A tyrosine sits in a loop beside the exposed strands of the BapA prefix-like domain-containing protein from the Acinetobacter calcoaceticus/baumannii complex, offering both a ring to lean on and a hydroxyl to hydrogen bond with. Our binder is a nanobody, numbered sequentially along its chain. All structures and binding outcomes here come from computation, with nothing measured at the bench.

Target: MVQVSLMANNASKNNTVDINVGQTKNIVVNPKEVAKIDINPEKISSITREGNSAIVHLKDGTEIVLENYFISENPQILFK

Starting nanobody: EVQLVESGGGLVQAGGSLRLSCVASGISIENINMAWYRQPPGNERDWVATIILGFTFYADSVKGRFTVSRDNAKNTLYLQMNSLEPEDTATYYCWDGSRGIWGQGTLVTVSS

Predicted starting complex, target first:
């Protein structure tokens, strides 16, 4: 299970999304948000771009799709 | 204190090359996303290139001409700019994805 937390800087409480092993999960990340992807970077097999989305591919088959990542200012990303 | 200091800007002829450097202090850049942006005179800041861990991504306007890289031992982010065009004239900024910190910028002027 992978946990992604979104933190907005101006009003929002943290939202946490749990992602099961092997699942593909689409997450919209706004430019003012910080995406904390609670995984060790060594578990990442690749990060690719598809359209304006960044896709984090994990070695176990899990995919985290960060929608709209590349359309303007990149959102902040923190790994474990 | 986290600081980013850009350097390497200057005047260059169209078709030429420059390498920009961004030295980070107060933070390790190894496991965070970092990016280059540029602000053309009188315009908004535009995304140029991003490095996330070891994976790189580029704006369409610079793909194939610019290369972002980093040297973890020197805690330095680089932007190699080849085949420069007058449209690349801008102040180039380094950006740190862990704290949202910007450098002060380095000016690149590309003459025709």
């Amino acid at each position: 299970m992978v946990q992604v937390s979104l933190m907005a800087n101006n009003a929002s409480k943290n939202n946490t999304v749990d992602i099961n092993v092997g699942q593909t999960k689409n997450i919209v990340v706004n430019p003012k948000e910080v995406a904390k992807i609670d995984i060790n970077p060594e578990k990442i097999s690749s990060i690719t771009r598809e359209g304006n989305s960044a896709i984090v591919h994990l070695k176990d088959g899990t995919e985290i799709v960060l929608e709209n990542y590349f359309i303007s200012e990149n959102p902040q990303i923190l790994f474990k | 204190e986290v600081q980013l200091v850009e350097s390497g800007g200057g005047l260059v002829q169209a078709g030429g090359s420059l390498r920009l450097s961004c030295v980070a202090s107060g933070i390790s850049i190894e496991n965070i996303n970092m990016a280059w942006y540029r602000q053309p005179p009188g315009n908004e800041r535009d995304w140029v290139a991003t490095i996330i861990l070891g994976f790189t991504f580029y704006a369409d306007s610079v793909k194939g001409r610019f290369t972002v890289s980093r040297d973890n031992a020197k805690n330095t982010l680089y932007l190699q700019m080849n085949s420069l065009e007058p449209e690349d004239t801008a102040t180039y900024y380094c950006w740190d994805g862990s704290r949202g910190i910007w450098g002060q910028g380095t000016l690149v002027t590309v003459s025709s």

That tyrosine is the target's Y69. The nanobody's N33, in CDR1, hydrogen bonds to it, while CDR2 covers a largely greasy patch including the target's I47, F70 and F79. This design is our first lead.

Say we put I52P and F57Q into CDR2. Predicted gain, loss, or no real change in binding?

Result: Loss, with no reliable pose. I52 had rested on the target's I47, Y69 and F79, and F57 on I47, T48, R49 and F70. Proline may distort the loop, and polar glutamine may suit this patch poorly.

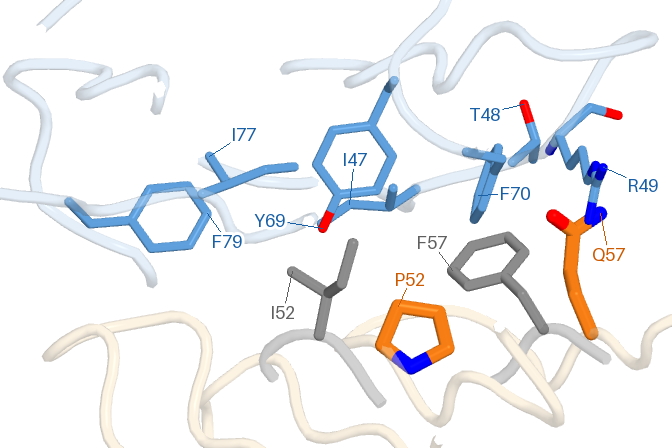
F57Q and I52P near the target's I47, Y69 and F70, with old side chains gray, new ones orange and target residues blue. In every panel, a dashed line is a polar contact in that particular model; the text follows the consensus of the predictions, so the two can differ.

Would T56G in CDR2 and W95N in CDR3 disrupt predicted binding?

Result: No, they greatly enhance it, and both carry forward. Position 56 makes no lasting contact either way, and N95 gives up tryptophan's packing on the target's N74 and Q76. The binder's D96 backbone now bonds to Q76, and its R99 meets the target's P31. Shedding bulk may let CDR3 settle differently.

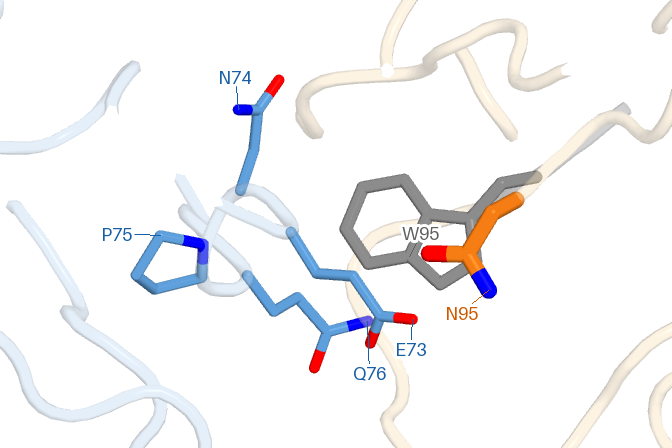
W95N beside the target's N74 and Q76.

Is N31V in CDR1 with G97E in CDR3 a predicted upgrade over the current lead?

Result: No, a steep downgrade, without a dependable pose. N31 had paired backbones with the target's F79, while G97 grazed N74, P75 and Q76. A charged side chain may not fit where glycine sat.

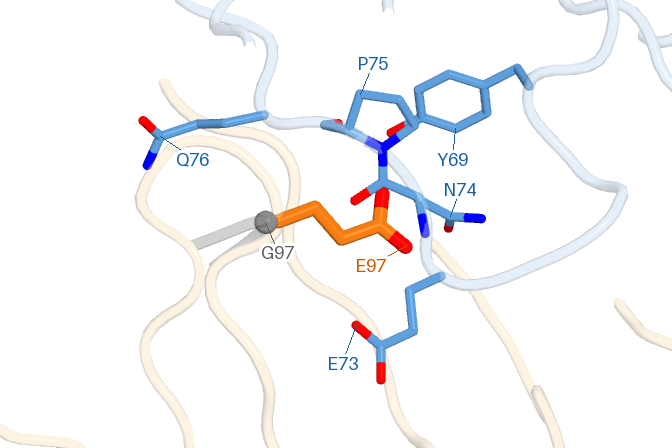
G97E overlaid on the earlier pose, near the target's N74, P75 and Q76.

Is the N33F, G97L variant expected to bind more tightly than the current lead?

Result: No, far less tightly, and its placement is uncertain. N33 had hydrogen bonded to the target's Y69 and the backbone of P75 and I77. Phenylalanine's side chain cannot do that, and leucine could add crowding.

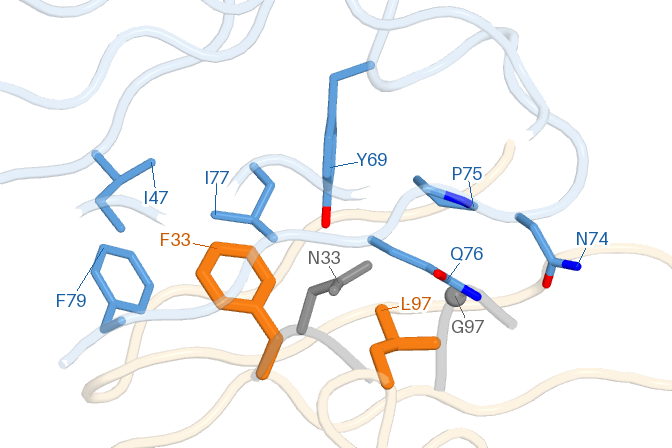
N33F and G97L around the target's Y69, P75 and I77.

Suppose CDR2 takes T50P and Y58R. Does predicted binding rise, fall or hold?

Result: It falls sharply, leaving no trustworthy pose. T50 had hydrogen bonded to the target's N74, and Y58's backbone to R49. Proline lacks the hydroxyl and may buckle the strand, while arginine brings positive charge near R49.

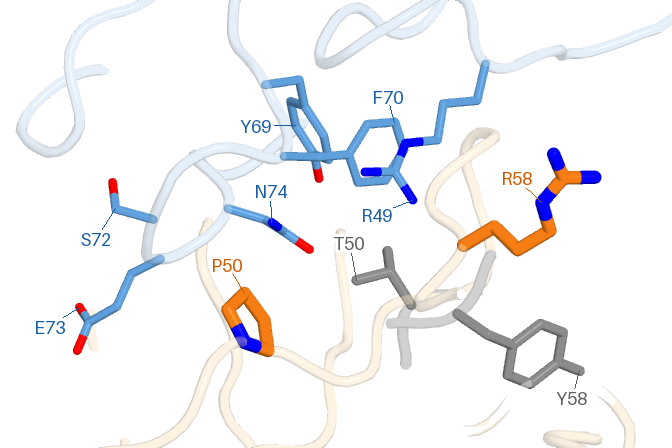
T50P and Y58R overlaid on the earlier pose, near the target's R49 and N74.

Would N31D with S98V in CDR3 weaken modelled binding?

Result: Yes, it weakens. V98 and the binder's N33 gain contacts with the target's Q76, but D31 loses the backbone pairing with F79, and R99 leaves the target's P31. Those losses may outweigh the gains.

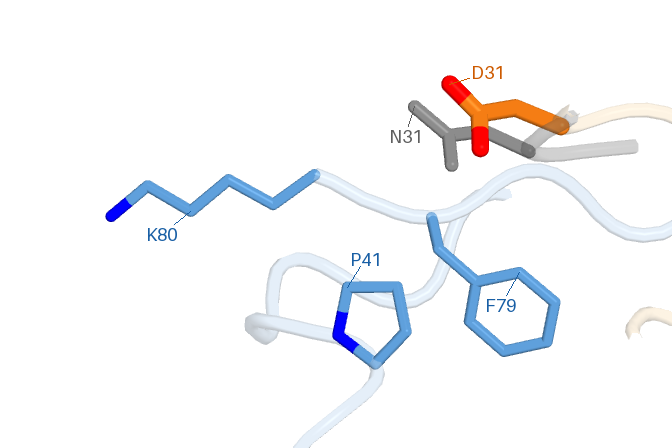
N31D near the target's F79 and K80.

Are I32K and N33D in CDR1 a predicted upgrade?

Result: Yes, and we keep both. K32 leaves the target's L78 and only brushes Q76. D33 still bonds to Y69 and the I77 backbone, and its own backbone now bonds to Q76. Aspartate preserves asparagine's short polar reach, but the contacts don't explain the gain, since the binder's Y37 and T50 lose their bonds to the target's N74.

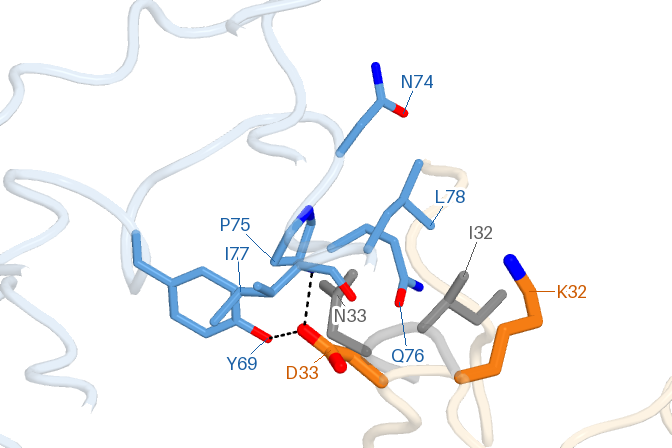
N33D and I32K beside the target's Y69, Q76 and L78.

Does D33Q with R99N in CDR3 give tighter predicted binding?

Result: No, much weaker, with no convincing pose. D33 had tied together the target's Y69, Q76 and I77, while R99 bonded to the E73 backbone. Glutamine may be too long for position 33, though either mutation could be responsible.

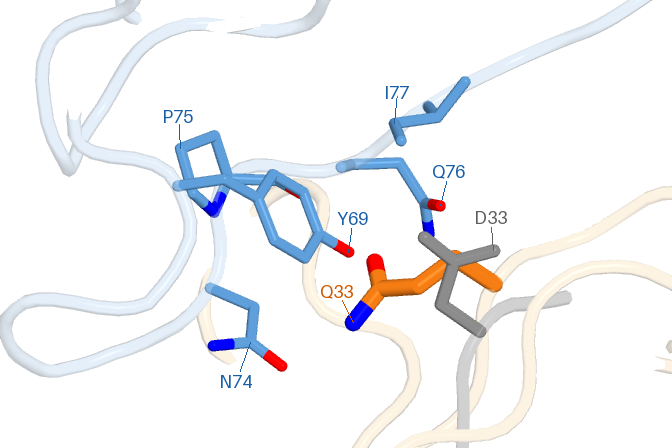
D33Q near the target's Y69, Q76 and I77.

Say we combine L53Y in CDR2 with G97S and S98K. Predicted gain, loss, or neither?

Result: A large loss. Y53 keeps leucine's contact with the target's P41 but loses F79. S97 presses on P75, which glycine only skimmed, and K98 hardly engages N74. Crowding at 97 is plausible, but no culprit is isolated.

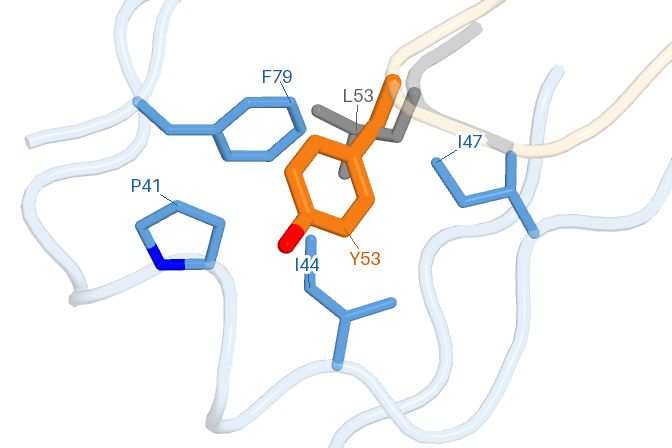
L53Y by the target's P41 and F79.

Would L53S, F57M and R99N disrupt predicted binding?

Result: No, they enhance it, and all three join the lead. Each trims contacts with the target: S53 keeps F79 but loses P41, M57 keeps only I47 and T48, and N99 loses the E73 bond. Meanwhile D33 and the N31 backbone gain hydrogen bonds to Q76, so smaller side chains may let CDR1 seat better. R99N's presence here casts suspicion on D33Q in their earlier pairing.

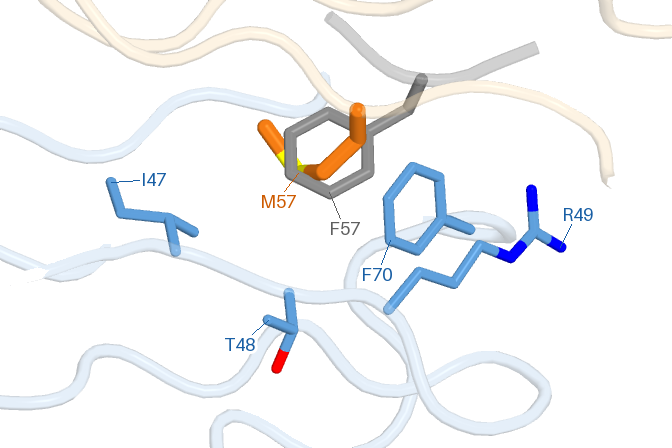
F57M facing the target's I47, T48, R49 and F70.

Is the CDR2 trio S53K, F55I and G56R a predicted upgrade?

Result: No, a major downgrade, and the pose is unresolved. S53 had touched the target's F79, F55 had spread across I44 through I47, and G56 had skirted I47. Two long, charged side chains and a lost ring probably suit this greasy surface badly.

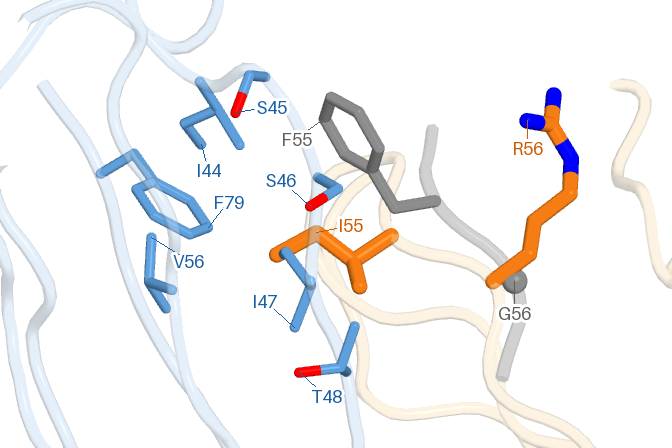
F55I and G56R overlaid on the earlier pose, along the target's I44 through T48.

Should D33Q with G97S bind more tightly than the current lead?

Result: No, predicted binding is far weaker, with no credible pose. D33 had bonded to the target's Y69, Q76 and I77, and G97 lay lightly against E73 through P75. Both replacements are larger, and space may be short.

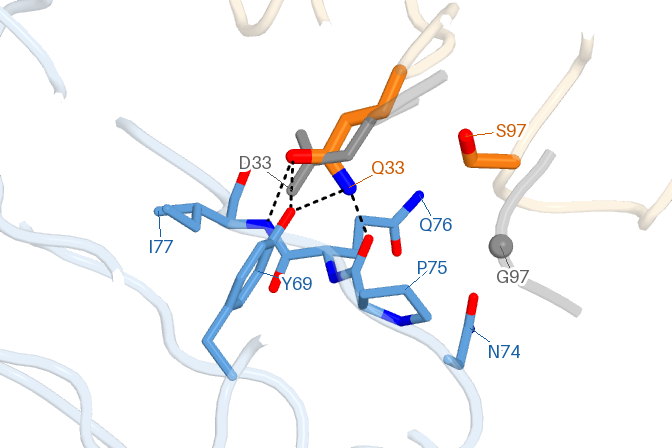
D33Q and G97S around the target's Y69, P75 and Q76.

Imagine I52Y together with G97R. Gain, loss, or no change in predicted binding?

Result: A heavy loss, and no firm pose emerges. I52 had nestled among the target's I47, Y69, I77 and F79, a hollow that tyrosine may overfill. Arginine also puts bulk at 97, beside the target's P75.

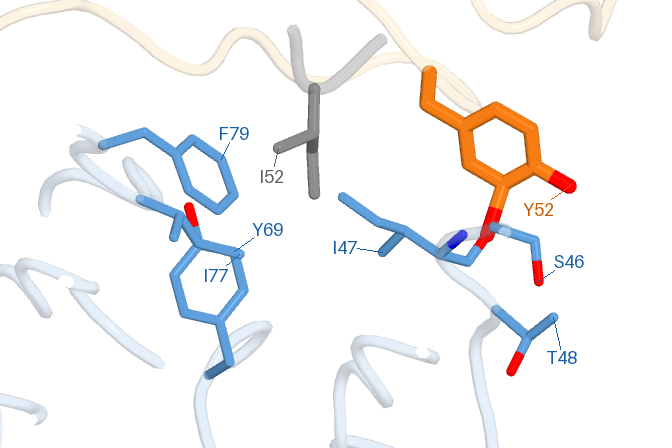
I52Y among the target's I47, Y69, I77 and F79.

Would N31F and F55Y disrupt modelled binding?

Result: Yes, severely. F31 keeps the backbone bond to the target's Q76, and Y55 adds one to the I44 backbone while leaving S45. The binder's D33 stops packing on Y69, and T50 on F70. These modest shifts don't explain so large a drop.

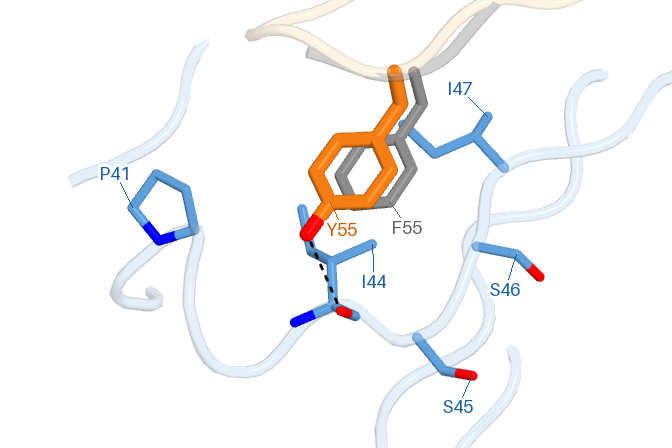
F55Y beside the target's I44, S46 and I47.

Is D33Q with S53L a predicted upgrade?

Result: No, a big downgrade. Leucine touches the target's F79, as serine did. Q33 still bonds to Y69, but swaps its Q76 and I77 bonds for one to the P75 backbone, and the binder's N31 also loses Q76. Glutamine's extra length may push CDR1 out of place.

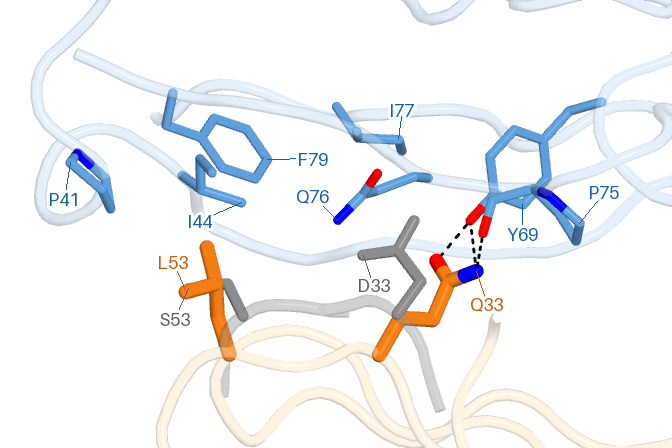
D33Q and S53L with the target's Y69, Q76 and F79.

Is the S53Y, M57V variant expected to bind more tightly than the current lead?

Result: Yes, more tightly, and both mutations stay. Y53 spans the target's P41 and F79, while V57 adds R49 to its contacts with I47 and T48. Broader packing may explain the gain. Tyrosine at 53 also appeared in a losing trial, so its value seems to depend on its companions.

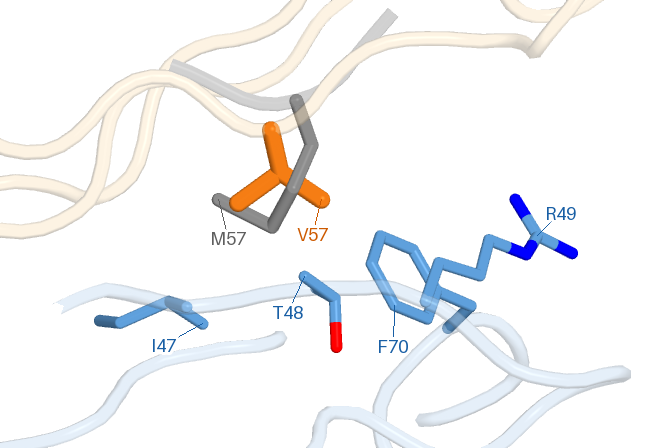
M57V against the target's I47, T48 and R49.

That variant is the best overall, with a confidently modelled interface and far better predicted binding than the start. It carries I32K, N33D, L53Y, T56G, F57V, W95N and R99N.

Final nanobody: EVQLVESGGGLVQAGGSLRLSCVASGISIENKDMAWYRQPPGNERDWVATIIYGFGVYADSVKGRFTVSRDNAKNTLYLQMNSLEPEDTATYYCNDGSNGIWGQGTLVTVSS

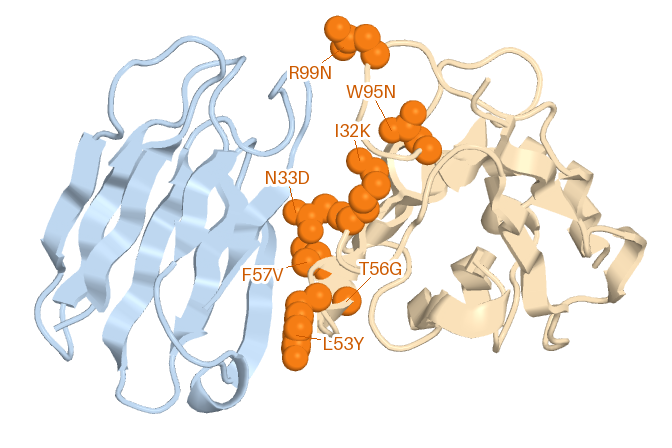
The final complex, with the target pale blue, the binder pale orange and side chains that differ from the start as orange spheres.

So what does this target want? The predictions favor a short polar side chain at binder position 33, with aspartate bonding to the target's Y69, Q76 and I77, helped by the N31 backbone. They favor a largely hydrophobic face alongside it: I52 in the hollow by the target's I47 and F79, Y53 over P41 and F79, F55 on I44 and I47, compact V57 on I47 through R49, and framework W47 on R49 and F70.

They disfavor glutamine or phenylalanine at 33, proline in CDR2, and replacing N31, I52, F55 or G97. Every mutation came with at least one other, so these preferences are inferences from combinations.